# Replacements in a minibinder designed against calpastatin

The target was calpastatin from a Rhodospirillaceae bacterium.

Target sequence: MTDFYVKHFVEAHEATIADVLTELRKGKKQSHWMWFIYPIINGLSQSYMGTYYAIGSIAEASAFINHNYLGSNYKQCLEAILQNKHKTCLEILDSKVDDEKLRSSLTLFEDLSSDSLTKETIQICLKHFYEDERCKKTLAFLEKVKTDS

Starting binder: SLEEAMRKFKVRMVKLYSKYGALYFSPDEDLNSTDNSEGAELPKELLKLMRAFWSVQKLHEEGKLSDEQTKKYMEIFEKRFEELAKLLEAQE

In silico complex, binder last:
Amino acid sequence: MTDFYVKHFVEAHEATIADVLTELRKGKKQSHWMWFIYPIINGLSQSYMGTYYAIGSIAEASAFINHNYLGSNYKQCLEAILQNKHKTCLEILDSKVDDEKLRSSLTLFEDLSSDSLTKETIQICLKHFYEDERCKKTLAFLEKVKTDS
Amino acid sequence: SLEEAMRKFKVRMVKLYSKYGALYFSPDEDLNSTDNSEGAELPKELLKLMRAFWSVQKLHEEGKLSDEQTKKYMEIFEKRFEELAKLLEAQE
């Protein structure tokens, strides 16, 4: 059981997910939730919230994206973003920092989800919003773990 | 249970910070902000409370605090949270 990897994410989703979906379906982020909706690897964020919710290992990343609740929320939020694909993610997320975080998060989870629909949704977002350009630092993290096993 | 009470309290803190941090800071400016407005100090105080709570939660999970010691900390945290929540809500 990988409960200790995801407990803090489940709590944050419980607190915010209804507001997150409302904001995204309206096409504009209005509160702070990127840290735990679209997590990124450790070292890409300087804030205390970013450090608290940072992903430090493949085991943690896999536990997040393959958790029934968290993985479903991840996909639903992406679907809400895609409902507004006439806007850029910069316009939807209202911050260059958050736009970059989304690309980094999508890069991290693309090949870790066991759900083909989630993987497909991630890939659609990467192609549409980011011209299939992935986060290089996140790719390096993923490659380093492969060589360490 | 104590663990459930702590979980519910954490949920309340995250929700409040998600809402009121957005009024004063970008996502990466939390404790580093130089904004001296009176309203900017309250989200910083909330984040400090959250950090203190995370430390106590970790010690309890590691068996380094008893349930009774943890309950005493929780009483202090909940009182401070209610004070901060009231002040933050009054600024709207």

All structures and binding effects described here were computed, and none was measured experimentally.

## 1. G21N/A22S/P27V

In the binder, Gly21 and Ala22 made backbone hydrogen bonds to target His32. Ala22 also lay against Ser31 and His32, and loop residue Pro27 against His32 and Trp35. Against the starting design, this mutant was predicted to lose heavily on binding. It could not be placed reliably, and no single replacement could be blamed.

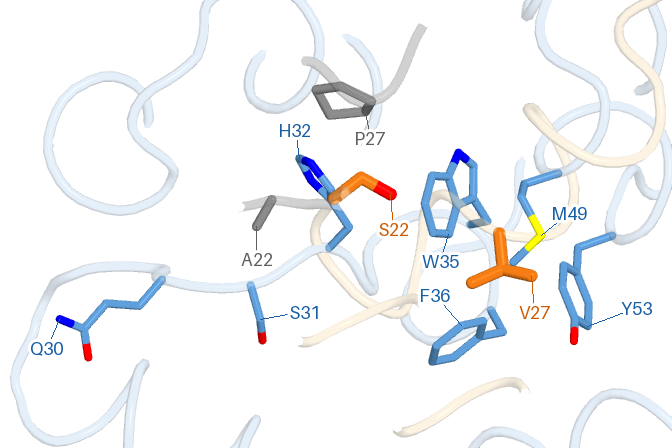
P27V and A22S overlaid on the earlier pose near target Ser31, His32 and Trp35, with old side chains gray, new ones orange and target residues blue. Here and below, any dashes link polar atoms that lie close in one sampled model; the text counts only contacts that most of the models share.

## 2. R51M

Arg51, in binder helix 2, rested on target Tyr48. R51M was predicted to be highly favorable for binding and became the running best. Met51 kept the contact, and its uncharged, flexible side chain probably suited the aromatic ring better.

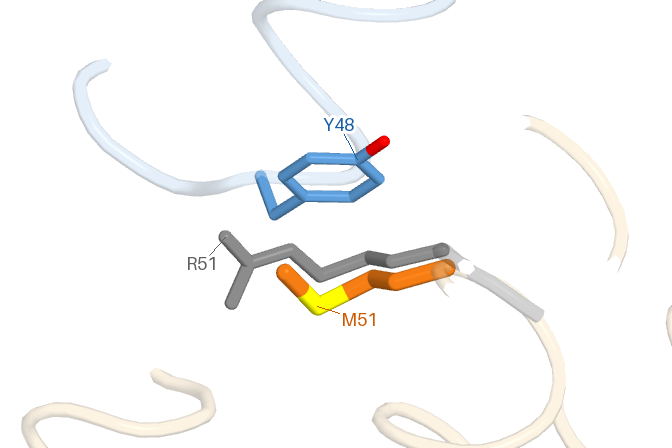
R51M beside target Tyr48.

## 3. K15L/K19Q/E61D

Binder Lys15 touched target Ala15 and paired with Asp19, Lys19 grazed Ser31, and Glu61 paired with Lys7. Predicted binding deteriorated sharply, leaving no dependable pose. Removing one salt bridge while shortening the acidic partner of another may have contributed.

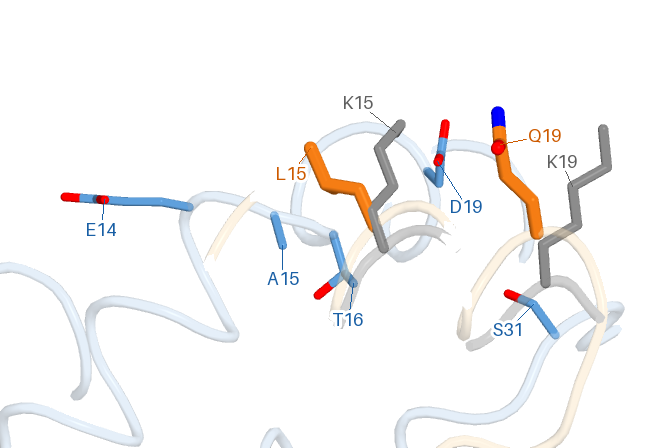
K15L and K19Q overlaid on the earlier pose near target Ala15, Asp19 and Ser31.

## 4. F25V

Binder loop residue Phe25 hydrogen-bonded through its backbone to target His32. Of the two designs, the running best was plainly the better predicted binder. Val25 made no lasting contact, and binder Val11, Pro27 and Asp30 lost packing against target Glu14, His32 and Ser47, respectively. The β-branched valine may have shifted the loop backbone.

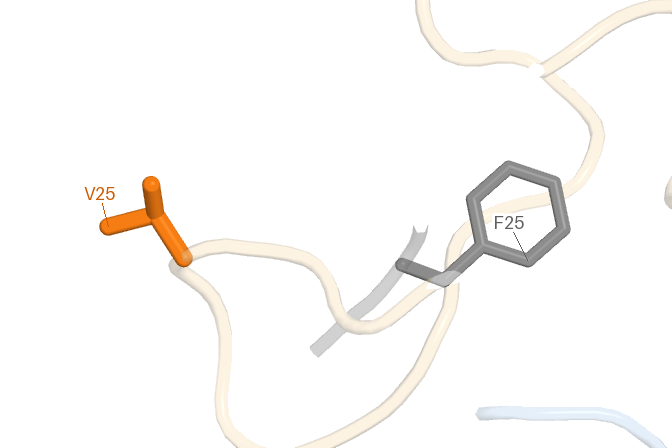
F25V with the old binder overlaid on the new pose, and no target residue near enough to draw.

## 5. D30L

Asp30, in the binder loop, lay against target Ser47 and hydrogen-bonded to the Tyr48 backbone. The modelled effect of D30L was a much looser hold, with no reliable placement. Leucine's side chain cannot accept a hydrogen bond, so a polar anchor was probably lost.

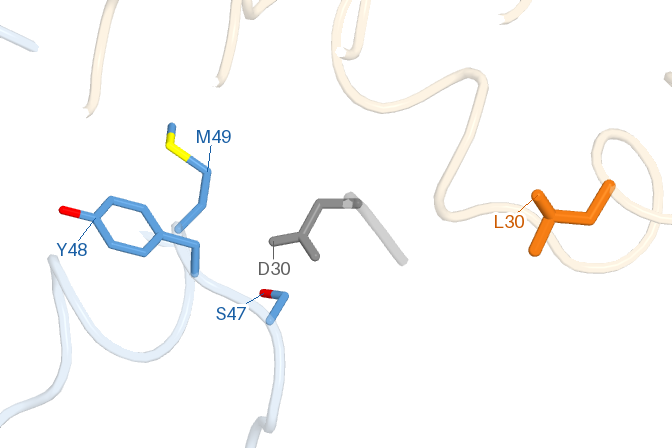
D30L overlaid on the earlier pose near target Ser47, Tyr48 and Met49.

## 6. Q57L

Gln57, in binder helix 2, only brushed target Lys7. With Q57L, the binder was expected to bind far less strongly. Its pose became uncertain, which the loss of so faint a contact did not explain.

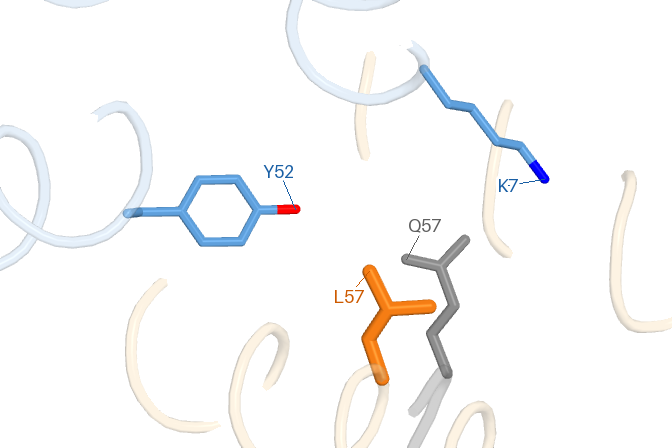
Q57L near target Lys7 and Tyr52.

## 7. Y17E/D30S/M51R

Binder Tyr17 lay against target Trp35 and Met49, Asp30 engaged Ser47 and the Tyr48 backbone, and Met51 covered Tyr48. Against the running best, the mutant likely lost by a wide margin in predicted binding. No credible pose emerged. It undid the favorable R51M and put a charge beside hydrophobic residues, although these effects were not separated.

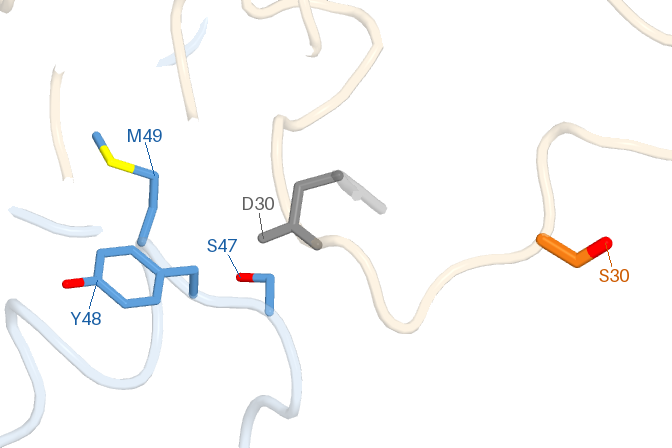
D30S overlaid on the earlier pose near target Ser47, Tyr48 and Met49.

## 8. K10V/V11K/V14I

In binder helix 1, Lys10 formed a salt bridge with target Glu11 and a hydrogen bond with Tyr52. Val11 touched Glu11, Glu14 and Ala15, while Val14 met Ala12, Ala15 and Phe36. The combination was computed to be favorable for binding and became the running best.

Val10 kept only the packing on target Glu11, Lys11 added a salt bridge to Glu14, and Ile14 retained valine's partners. Binder Pro27 gained target Ser95, Asp28 gained packing on Ser45 and a hydrogen bond to the Gln46 backbone, and Lys15 left Ala15. The new charge pair and fuller hydrophobic packing were both plausible causes, but neither was isolated.

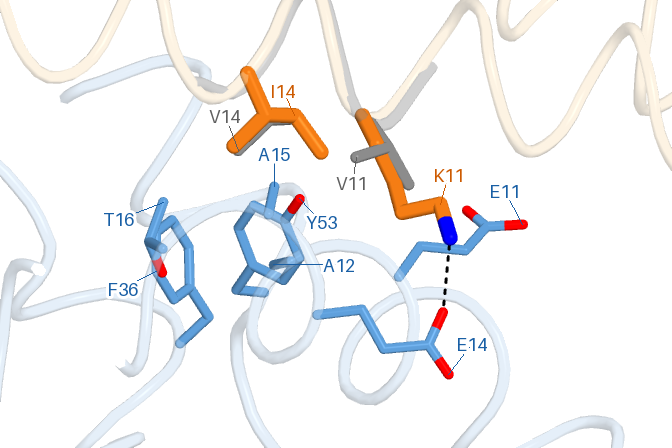
V14I and V11K near target Glu11, Ala12, Glu14, Ala15 and Phe36.

## 9. I14S

Binder Ile14 sat against target Ala12, Ala15 and Phe36. Modelled binding fell steeply with I14S, and no convincing pose remained. Small, polar serine probably left unfilled a hydrophobic patch that valine and isoleucine had both covered.

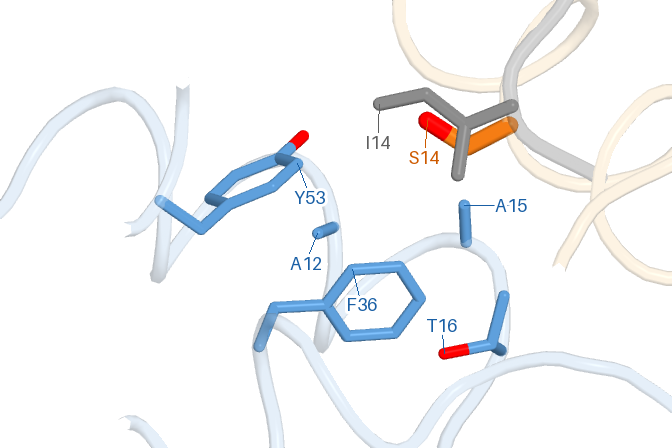
I14S overlaid on the earlier pose near target Ala12, Ala15 and Phe36.

## 10. K15G/Q57I/E61R

Binder Lys15 and Glu61 formed salt bridges with target Asp19 and Lys7, respectively, while Gln57 lightly touched Lys7, Glu11 and Tyr52. Between this mutant and the running best, the prediction strongly favored the running best. The mutant's placement was unresolved. Possible causes included the loss of both bridges, repulsion between Arg61 and target Lys7, and a helix weakened by glycine.

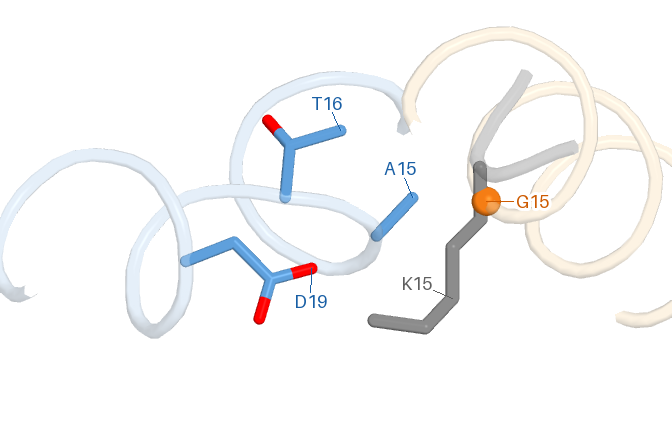
K15G overlaid on the earlier pose near target Ala15, Thr16 and Asp19.

## 11. K11F

Binder Lys11 lay along target Glu11, Glu14 and Ala15, pairing with Glu14. K11F greatly loosened the predicted hold, and no trustworthy pose was found. Because valine had been tolerated, the bulky ring in this acidic setting probably mattered beyond the lost charge.

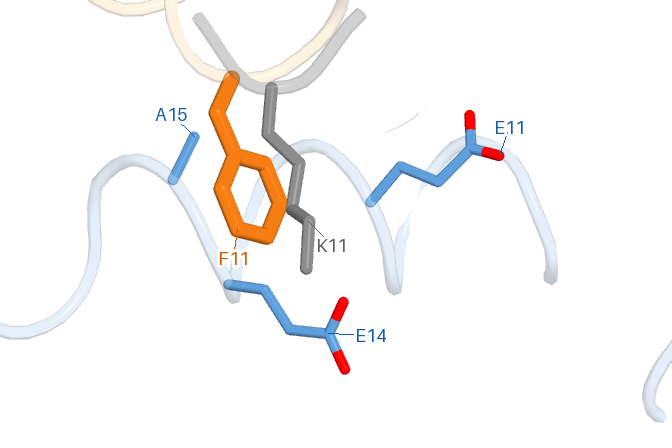
K11F near target Glu11, Glu14 and Ala15.

## 12. Y17F

Tyr17, in binder helix 1, contacted target Trp35 and Met49. Edited by Y17F, the binder was predicted to bind much less strongly. Phe17 kept both partners, but binder Asp30 lost target Ser47 and its hydrogen bond to the Tyr48 backbone. Binder Ala22 exchanged packing on Ser31 for a backbone hydrogen bond to His32. The hydroxyl may have helped position the loop, although it had shown no hydrogen bond to the target.

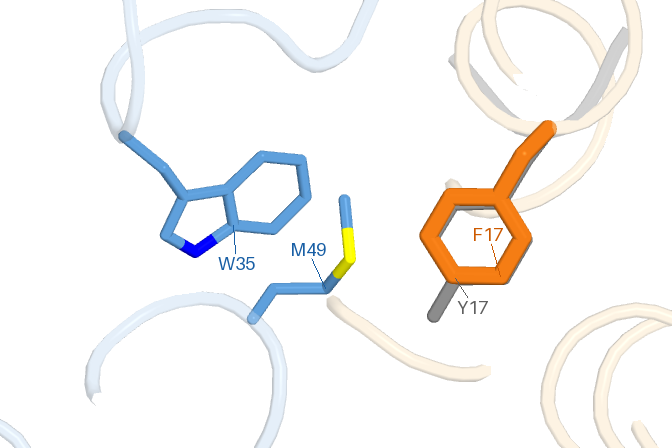
Y17F beside target Trp35 and Met49.

## 13. S18H/W54L/Q57Y

Binder Ser18 hydrogen-bonded to the backbone of target His32. Trp54 lay across Tyr48, Met49 and Tyr52 and hydrogen-bonded to Tyr52, while Gln57 skimmed Lys7, Glu11 and Tyr52. The mutant was computed to lose badly to the running best on binding and had no well-defined pose. Crowding by His18 or loss of the broad indole surface could have contributed.

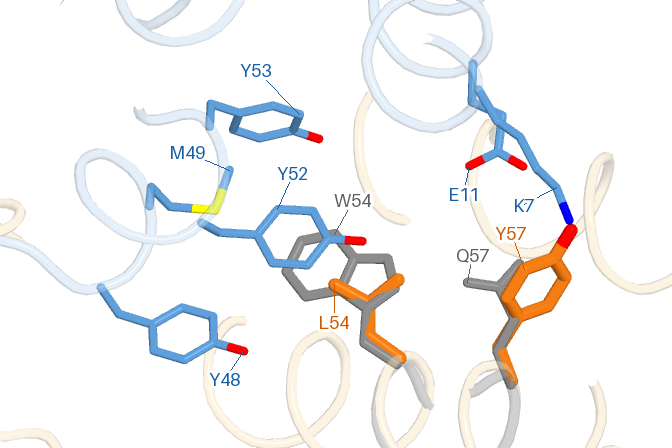
W54L and Q57Y overlaid on the earlier pose near target Lys7, Tyr48, Met49 and Tyr52.

## 14. I14V/E29K/M50F

Binder Ile14 contacted target Ala12, Ala15 and Phe36, loop residue Glu29 grazed Ser47, and Met50 rested on Met49. The set was predicted to be very unfavorable for binding, and the complex could not be modelled with confidence. Val14 had supported a pose earlier, which cast suspicion on the charge reversal or the rigid Phe50 without singling out either.

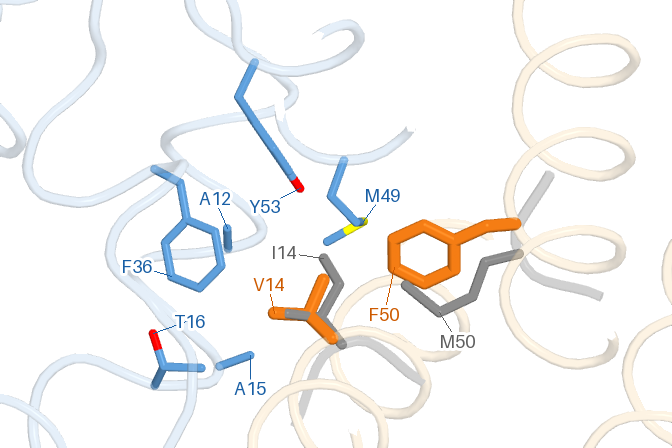
I14V and M50F near target Ala12, Ala15, Phe36 and Met49.

## 15. G21S

Gly21, in binder helix 1, by now made only faint contact with target His32. Predicted binding improved with G21S, which became the running best. Ser21 lightly touched His32 and Trp35, while binder Asp30 lost packing on Tyr48 and a hydrogen bond to the Met49 backbone. These contacts did not clearly explain the gain; serine may have steadied the helix.

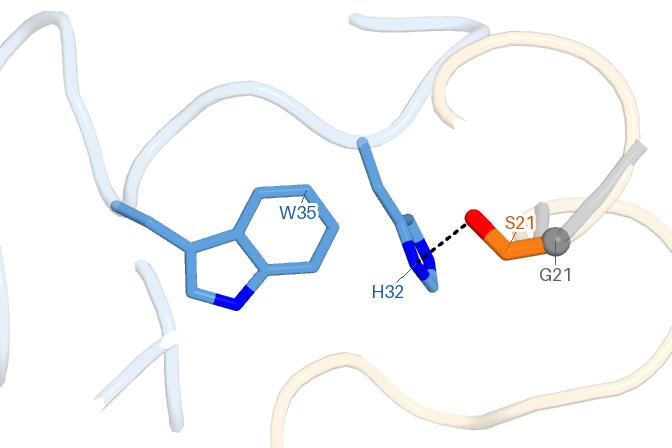
G21S near target His32 and Trp35.

## 16. F25L/N36D/F81Y

Binder Phe25 made its backbone hydrogen bond to target His32, whereas Asn36 in the loop and Phe81 in helix 3 had no persistent target contact. Neither this mutant nor the running best was clearly the better predicted binder, so the running best was retained. Leu25 only brushed His32, and Asp36 and Tyr81 formed no lasting contacts. Leucine, which lacks valine's β-branch, may have suited the loop better.

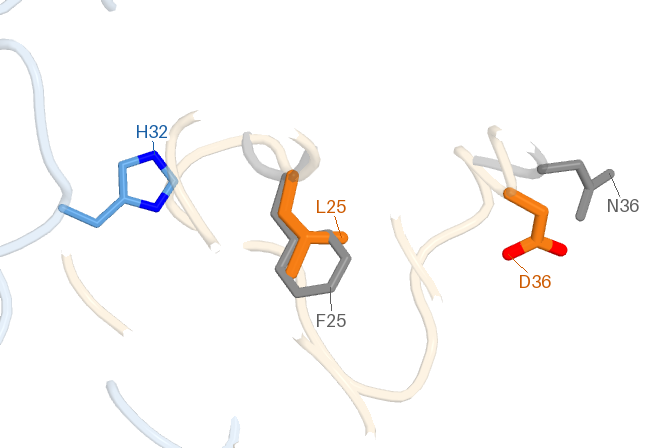
F25L and N36D, with target His32 drawn.

## Final design and target preferences

The best design combined R51M, K10V/V11K/V14I and G21S. It had a confidently modelled interface and was predicted to bind far better than the starting design.

Final binder: SLEEAMRKFVKRMIKLYSKYSALYFSPDEDLNSTDNSEGAELPKELLKLMMAFWSVQKLHEEGKLSDEQTKKYMEIFEKRFEELAKLLEAQE

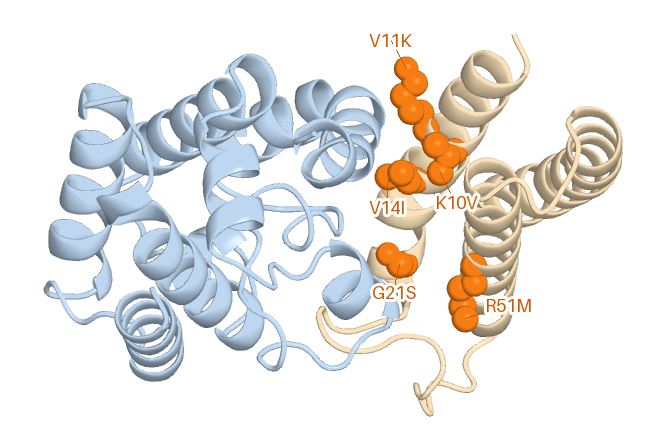
The final complex, with the target pale blue, the binder pale orange and side chains differing from the start as orange spheres.

The predictions favored a branched hydrophobic residue at binder position 14 against target Ala12, Ala15 and Phe36, and tyrosine at 17 against Trp35 and Met49. In helix 2, they favored methionine over arginine at 51 against target Tyr48, with Leu47, Met50 and Trp54 completing the cover of Tyr48, Met49 and Tyr52.

Complementary charges bordered these patches: binder Arg7 and Lys11 paired with target Glu14, Lys15 with Asp19, and Glu61 with Lys7. Small residues at binder positions 18, 21 and 22 lay beside target His32, while Asp28 and Asp30 hydrogen-bonded to the target loop and helix start from Ser45 to Tyr48. Support for several of these positions came only from contacts or combined replacements.

Single replacements gave the clearest warnings. The predictions disfavored phenylalanine at binder position 11 or 17, serine at 14, valine at 25, and leucine at 30 or 57.